# Designing a nanobody against a YceI-like protein

The site on this target, a lipid/polyisoprenoid-binding YceI-like domain-containing protein from Bacteroidota, posed a problem of mixed chemistry. Lysines and aspartates lay among histidines, a tyrosine and several aliphatic side chains, so a binder had to accommodate both signs of charge while covering nonpolar surface. All structures and outcomes here were computed rather than measured, with each effect judged by comparing predicted interfaces.

Target sequence: MKKAIFLGAALSALTIVGCNNAPEADQAVTGEQQEAAATGGTAFNIDTTGSSVEWLGSKPVGQHNGLFKISEGNFSVENGSISAGSFVINTASLTDLDLKAGEGKEKLEGHLKSADFLDTDKFPTAKFEITSVAPLANDSSATHTISGNLTLKDSTKNISFPAKLTIADNNVQAQANFNIDRTLWGLYYGNDKSLGDKFIRPEVNIKLNITANKL

Starting nanobody (VHH): QVQLVESGGGLVQAGGSLRLSCAASGRTYDTDAMGWFRQAQGKEREFVATIRWVDGKTYYTNSVKGRFTISRDDATNTVYLQMNSLKPEDTAIYYCAADEYPTGKTAPREEEYDYWGQGTQVTVSS

Predicted complex (target, then binder):
Amino acid sequence: MKKAIFLGAALSALTIVGCNNAPEADQAVTGEQQEAAATGGTAFNIDTTGSSVEWLGSKPVGQHNGLFKISEGNFSVENGSISAGSFVINTASLTDLDLKAGEGKEKLEGHLKSADFLDTDKFPTAKFEITSVAPLANDSSATHTISGNLTLKDSTKNISFPAKLTIADNNVQAQANFNIDRTLWGLYYGNDKSLGDKFIRPEVNIKLNITANKL
Amino acid sequence: QVQLVESGGGLVQAGGSLRLSCAASGRTYDTDAMGWFRQAQGKEREFVATIRWVDGKTYYTNSVKGRFTISRDDATNTVYLQMNSLKPEDTAIYYCAADEYPTGKTAPREEEYDYWGQGTQVTVSS
Repeated sequence: MKKAIFLGAALSALTIVGCNNAPEADQAVTGEQQEAAATGGTAFNIDTTGSSVEWLGSKPVGQHNGLFKISEGNFSVENGSISAGSFVINTASLTDLDLKAGEGKEKLEGHLKSADFLDTDKFPTAKFEITSVAPLANDSSATHTISGNLTLKDSTKNISFPAKLTIADNNVQAQANFNIDRTLWGLYYGNDKSLGDKFIRPEVNIKLNITANKL
Repeated sequence: QVQLVESGGGLVQAGGSLRLSCAASGRTYDTDAMGWFRQAQGKEREFVATIRWVDGKTYYTNSVKGRFTISRDDATNTVYLQMNSLKPEDTAIYYCAADEYPTGKTAPREEEYDYWGQGTQVTVSS
């Protein structure tokens, strides 16, 4: 433990004191690709300007966060629940939020889009496609477990994570906060603990805030 | 917020060797590319060699390939330039440089390096 500095070290805030800590969220359960859920019921289109995908990556003593834009997506609602859905991310839409323009923002964005990470010229899209949705009881922050195939670069893996779904007649909202292991999709750069403070954790925190409207 | 301190310069006969060191200190966790530039009297500063910290990839200017080797030591945040078979043309002030935020390039352009050392003189006599 380097410096428990926190200094105060009595504070439990995760923010700037991320010494040796992974992001505080449930790890998505990750497995092999599964068959996509069958579409049916009522279609809802994702509001791409009202929805967000936030990423957070970290090192032992620092972190960066930012956004991806959803370029298109939809949900199917059947029997009062989401039965299927998918969305596509434009990988070149990656932005960093914590760095200022001219003070590292463009450098980090370019590096994350490079062959060291997302390789966005070669892989311009990422996709999530629901394979199952199941109710989740006894959880104050989530209502369902969502499983789906996540395609990043040239790999597809099934991820399962808790989500809060709010389903109304003309509007669907989905919120989730979970970690993925980037190395399962081949994003290996910096994943070497011997790098010390330059070590880039394999955990990436993903926050989804998705709104969709009935067609 | 990053300080770079070079050492190892000096006077050496043609054909000889020197090893330059550049120790980095301060807030170094986002730095990645580190390298060496040199400036002979009356000339523009020129690229010599660079190393990418995270994966050790290197790049050299053509005139030093096979004679110079750049390396790093993670424990001390130090980059070395082993200079063998030195020629009078290698006489220059050698500057260590580091980026503050990675660009993803093995050999960033000179203007992409944010921190510079004070320089160390290398003089190769004929």

Residues were numbered sequentially along each chain, without an antibody numbering scheme. Each mutant was made by swapping binder residues in the best design so far.

1. T28E, in CDR1, was predicted to bind worse than the starting design. Threonine and glutamate both made a backbone hydrogen bond with target K198, and the added negative charge formed no salt bridge to that lysine. The contacts did not explain the decline, and T28 stayed.

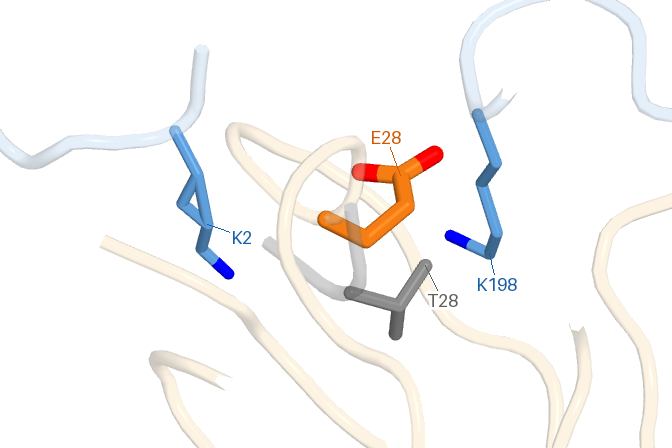
T28E is shown with target K2 and K198, with the old side chain in gray, the new one in orange and target residues in blue. Dashes in these pictures mark polar contacts in a single prediction; the discussion ignores those that don't recur across predictions.

2. P102D, in CDR3, left predicted binding about the same. Proline had rested against target H111, whereas aspartate made a backbone hydrogen bond with it, and binder E100 gained one with target K107. The new bonds may only have offset the lost packing, and the swap was not kept.

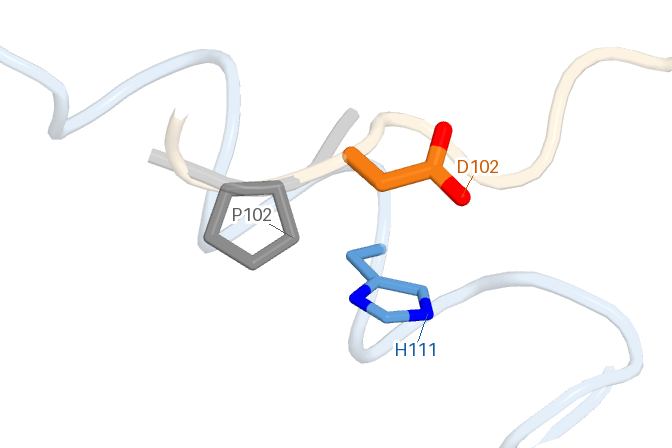
P102D is shown beside target H111.

3. Y101H, also in CDR3, made no appreciable difference to predicted binding. Tyrosine had packed against target L99, G104 and K107, while the smaller histidine lay against K107 and L108. Binder Y29 gained contact with target G62 and binder E100 a backbone hydrogen bond with target K107, but binder P102 came off target H111. These changes apparently balanced, and Y101 remained.

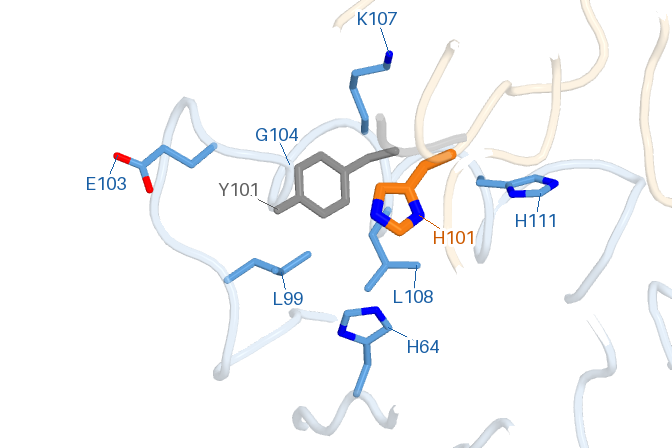
Y101H is shown among target residues including L99, G104, K107, L108 and H111.

4. With P102F, predicted binding was stronger. Phenylalanine only grazed target H111, D116 and Y189, where proline had packed against H111. Elsewhere, binder Y29 added packing against target K59 and G62, and binder E100 gained a backbone hydrogen bond with target K107, although binder V54 lost target L195. The benefit may therefore have come partly from how the surrounding loops settled. This mutant became the best design so far.

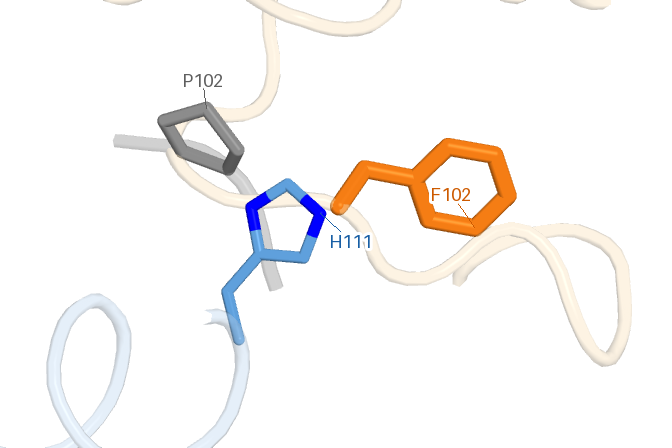
P102F is shown next to target H111.

5. E100Q, in CDR3, made predicted binding much weaker. Glutamate had formed a backbone hydrogen bond with target K107, which glutamine hardly reached. In CDR1, Y29 lost its packing against target K59 and G62, and D30 lost a hydrogen bond to target H64. New contacts from binder V54 to target L195 and binder Y101 to target H64 did not compensate. Since the two side chains are similar in size, the negative charge near K107 probably mattered. E100 was retained.

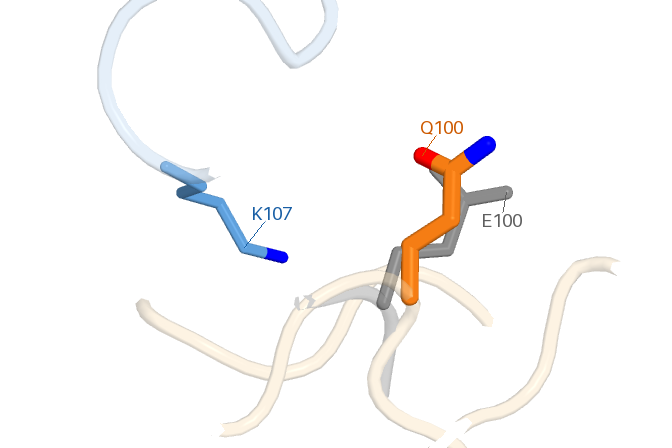
E100Q is shown with target K107.

6. The mutant combining T31G in CDR1 with F102Y in CDR3 was predicted to bind far worse. T31 had hydrogen-bonded to target K198, and F102 had brushed target H111, D116 and Y189. The mutant could not be placed reliably on the target, so its contacts were unknown. Glycine may have loosened the loop, or the added hydroxyl may have fitted poorly, but the effects could not be separated. Neither swap was kept.

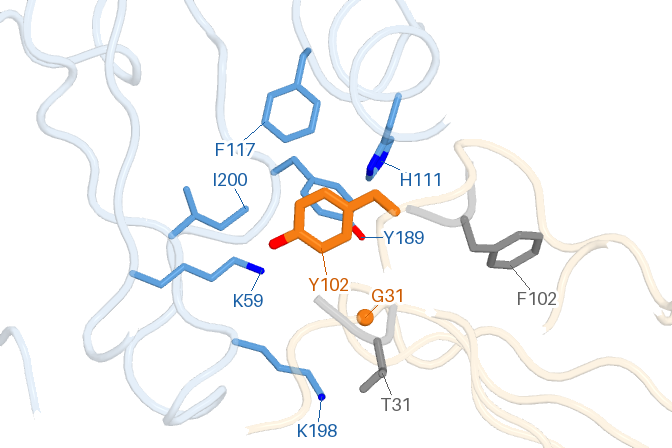
T31G and F102Y are shown with the mutant laid onto the earlier design's pose, near target K59, H111, Y189 and K198.

7. Pairing T31K with D32E in CDR1 also weakened predicted binding sharply. T31 and D32 had hydrogen-bonded to target K198 and Y189, respectively, and no dependable bound arrangement emerged after the swaps. Lysine might have repelled K198, and the longer glutamate might have been poorly placed for Y189. Neither explanation was tested alone, and both swaps were dropped.

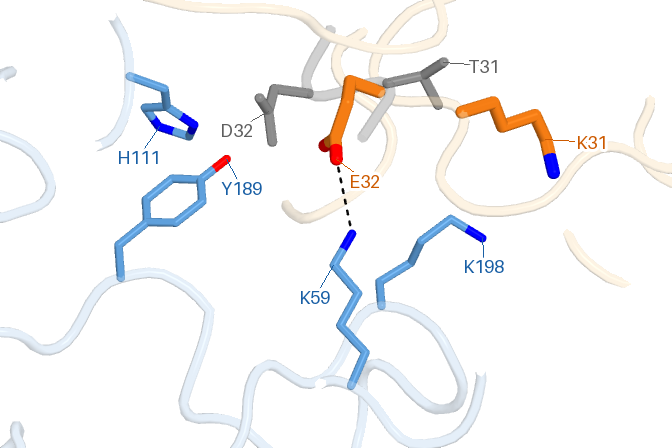
T31K and D32E are shown with target K59, H111, Y189 and K198.

8. E112R, in CDR3, was predicted to bind much worse. The backbone hydrogen bond between E112 and target K107 gave way to a glancing contact. Binder E100 also lost its bond with that lysine, though binder Y101 gained one to target H64. Reversing the charge probably made the acidic CDR3 less hospitable to K107, and E112 stayed.

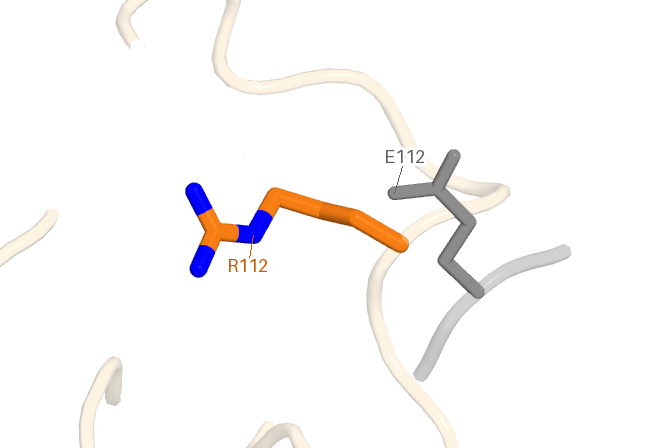
E112R is shown with no target residue close enough to be drawn.

9. D99Y, in CDR3, strengthened predicted binding. Aspartate had formed a salt bridge with target K107, and tyrosine packed against the same residue instead, while binder V54 regained target L195. Lysine carries its charge on a long hydrocarbon chain that an aromatic ring can cover. With binder E100, E112 and D114 already supplying negative charge, that packing was plausibly worth more than another acid. Y99 joined F102 in the best design so far.

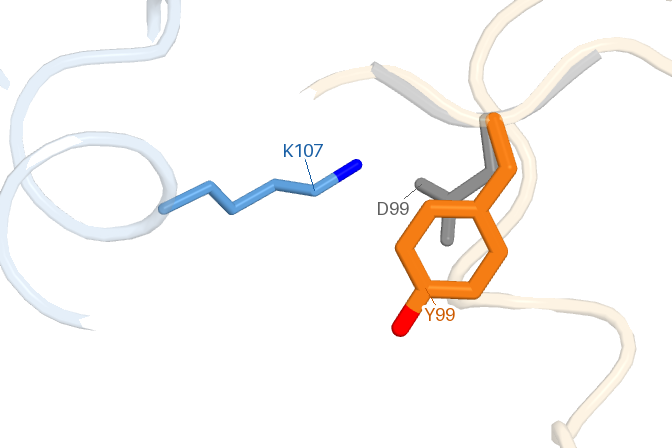
D99Y is shown beside target K107, with the old binder laid onto the new pose.

10. After F102I, predicted binding was far weaker. F102 by then made a backbone hydrogen bond with target H111, and isoleucine preserved it. However, binder D32 lost its hydrogen bond to target Y189, and binder Y101 lost its packing against target H111. The branched side chain may have disturbed its neighbours in a way the flat ring did not, suggesting that hydrophobicity alone was insufficient. F102 was kept.

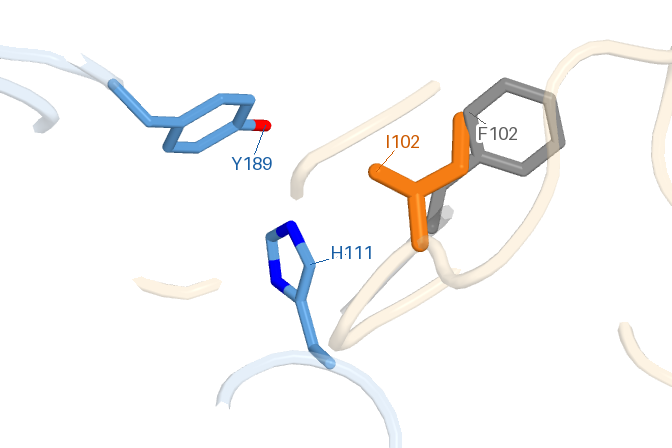
F102I is shown with target H111 and Y189.

11. W53R in CDR2, together with A107S in CDR3, gave much weaker predicted binding. Arginine still lay against target K198, as tryptophan had, but it brought two positive charges together. Binder T28 lost its backbone hydrogen bond with K198, and binder Y101 came away from target H111. Binder position 107 had no consistent target contact before or after, so repulsion at position 53 was the likelier cause, though it was not isolated. Both swaps were discarded.

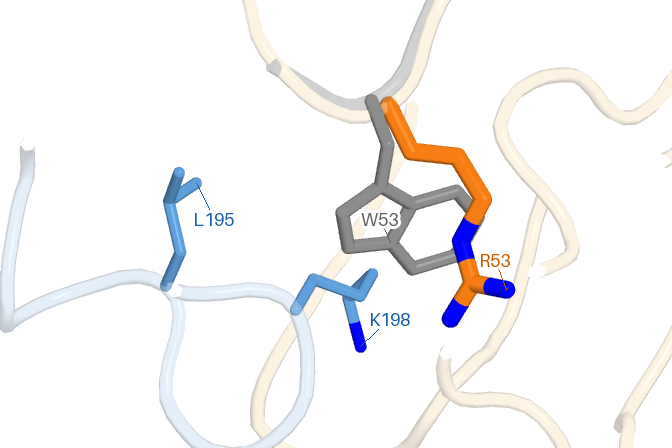
W53R is shown near target L195 and K198.

12. The CDR1 double mutant D30W and T31E was predicted to bind far worse. D30 had made a salt bridge with target K59 and a hydrogen bond to H64, whereas tryptophan spread across target K59, G62, Q63 and H64. Position 31 only skimmed target K198 with either side chain. The binder shifted, its Y29 losing packing against target K59 and G62 and its Y101 losing target H111. Bulk may have been a poor substitute for specific polar bonds, though T31E could also have contributed. Neither was carried forward.

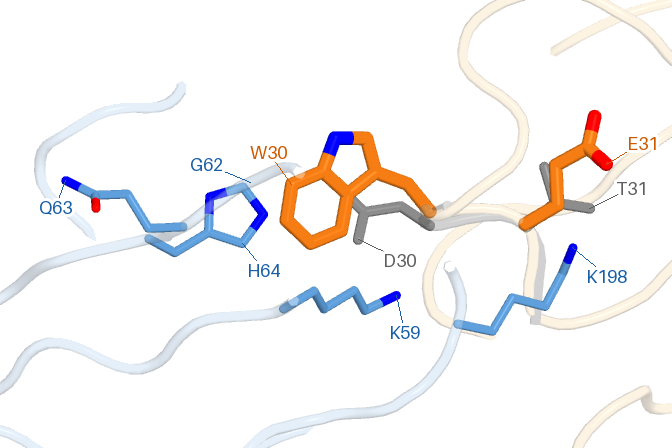
D30W and T31E are shown with target K59, G62, Q63, H64 and K198.

13. Y29S in CDR1 with E100P in CDR3 greatly weakened predicted binding. Serine kept the backbone hydrogen bond with target K59 and the contact with D197, but lacked tyrosine's packing against target K59, V61 and G62. Proline lost glutamate's bond with target K107 and made no lasting contact. Binder D30 also lost its bonds to target K59 and H64. New hydrogen bonds from binder T28, T31 and Y101 to target D197, K198 and H64, respectively, did not make up the difference. Either swap could have been responsible, and both were rejected.

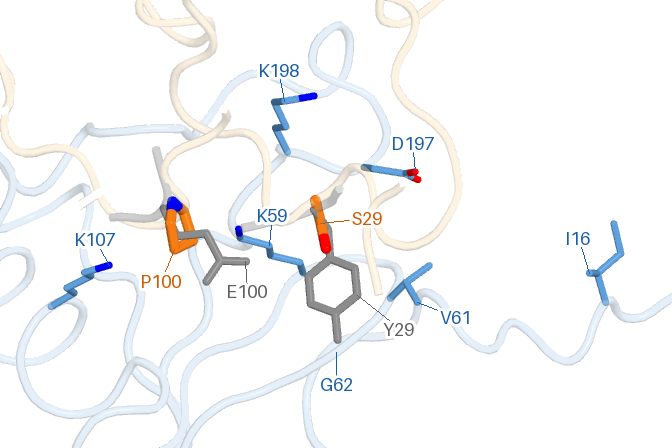
Y29S and E100P are shown among target residues including K59, V61, G62, K107 and D197.

14. T103E, in CDR3, left predicted binding essentially unchanged. Glutamate maintained threonine's packing against target H111 and also reached S114, while binder Y101 lost contact with H111. The exchange appeared to be even, and T103 remained.

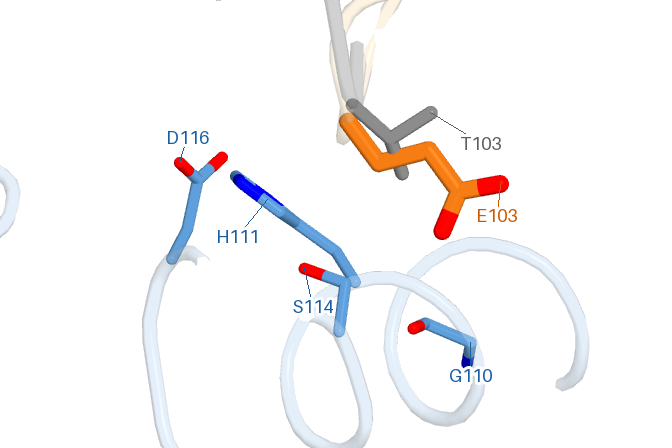
T103E is shown with target G110, H111, S114 and D116.

15. T31V in CDR1 with P108Y in CDR3 was predicted to bind better. Threonine had by then only a marginal contact with target K198, whereas the similarly shaped valine made a backbone hydrogen bond with it. Binder position 108 had no persistent target contact as either residue, and binder V54 lost target L195. The new bond suggested that valine helped to seat CDR1, but an indirect effect of Y108 could not be excluded. Both swaps were kept.

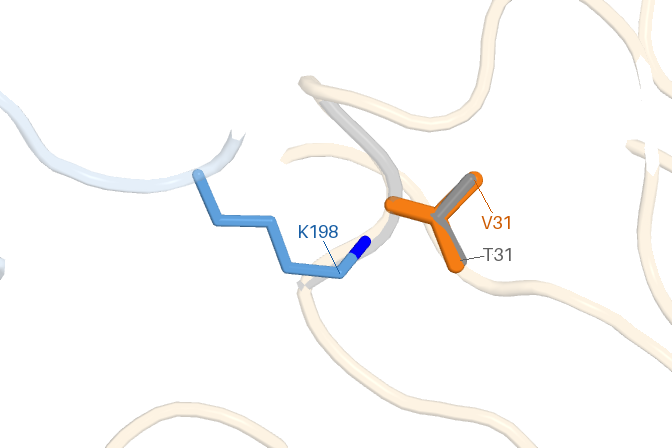
T31V is shown beside target K198.

The best design overall carried T31V, D99Y, P102F and P108Y. It was predicted to bind far better than the starting nanobody, and its interface was modelled with confidence.

Final sequence: QVQLVESGGGLVQAGGSLRLSCAASGRTYDVDAMGWFRQAQGKEREFVATIRWVDGKTYYTNSVKGRFTISRDDATNTVYLQMNSLKPEDTAIYYCAAYEYFTGKTAYREEEYDYWGQGTQVTVSS

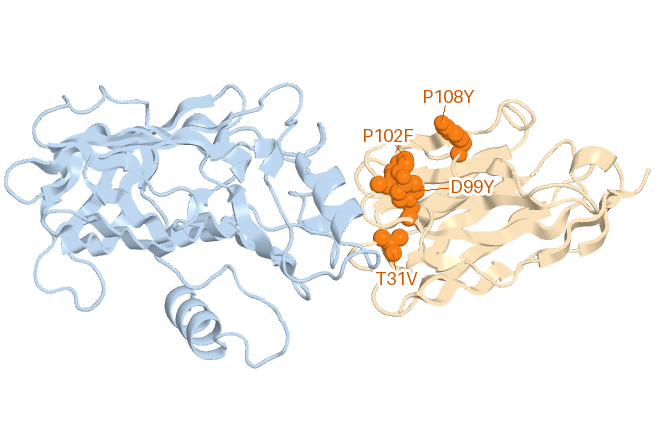
The whole final complex is shown with the target in pale blue, the binder in pale orange and the side chains that differ from the start as orange spheres.

The predictions favored a binder that met the target's lysines with both acidic and aromatic side chains. Around target K107, this meant acids at binder positions 100, 112 and 114, with tyrosines at 99 and 101, although histidine was tolerated at 101. At target K59, it meant packing from binder Y29 and a salt bridge from D30. Target K198 was held by binder W53 and by backbone hydrogen bonds involving T28 and V31. Beside target H111, phenylalanine fared best of the residues tried at binder position 102, while 103 accepted threonine or glutamate. Binder D32 and V54 met target Y189, and binder R52 paired with target D116.

The predictions disfavored neutralizing binder E100, reversing the charge of E112, and placing isoleucine at 102 or glutamate at 28. On the less certain evidence of paired swaps, they also argued against positive charge near target K198, and against bulk at binder position 30, a small residue at 29, glycine at 31 or proline at 100.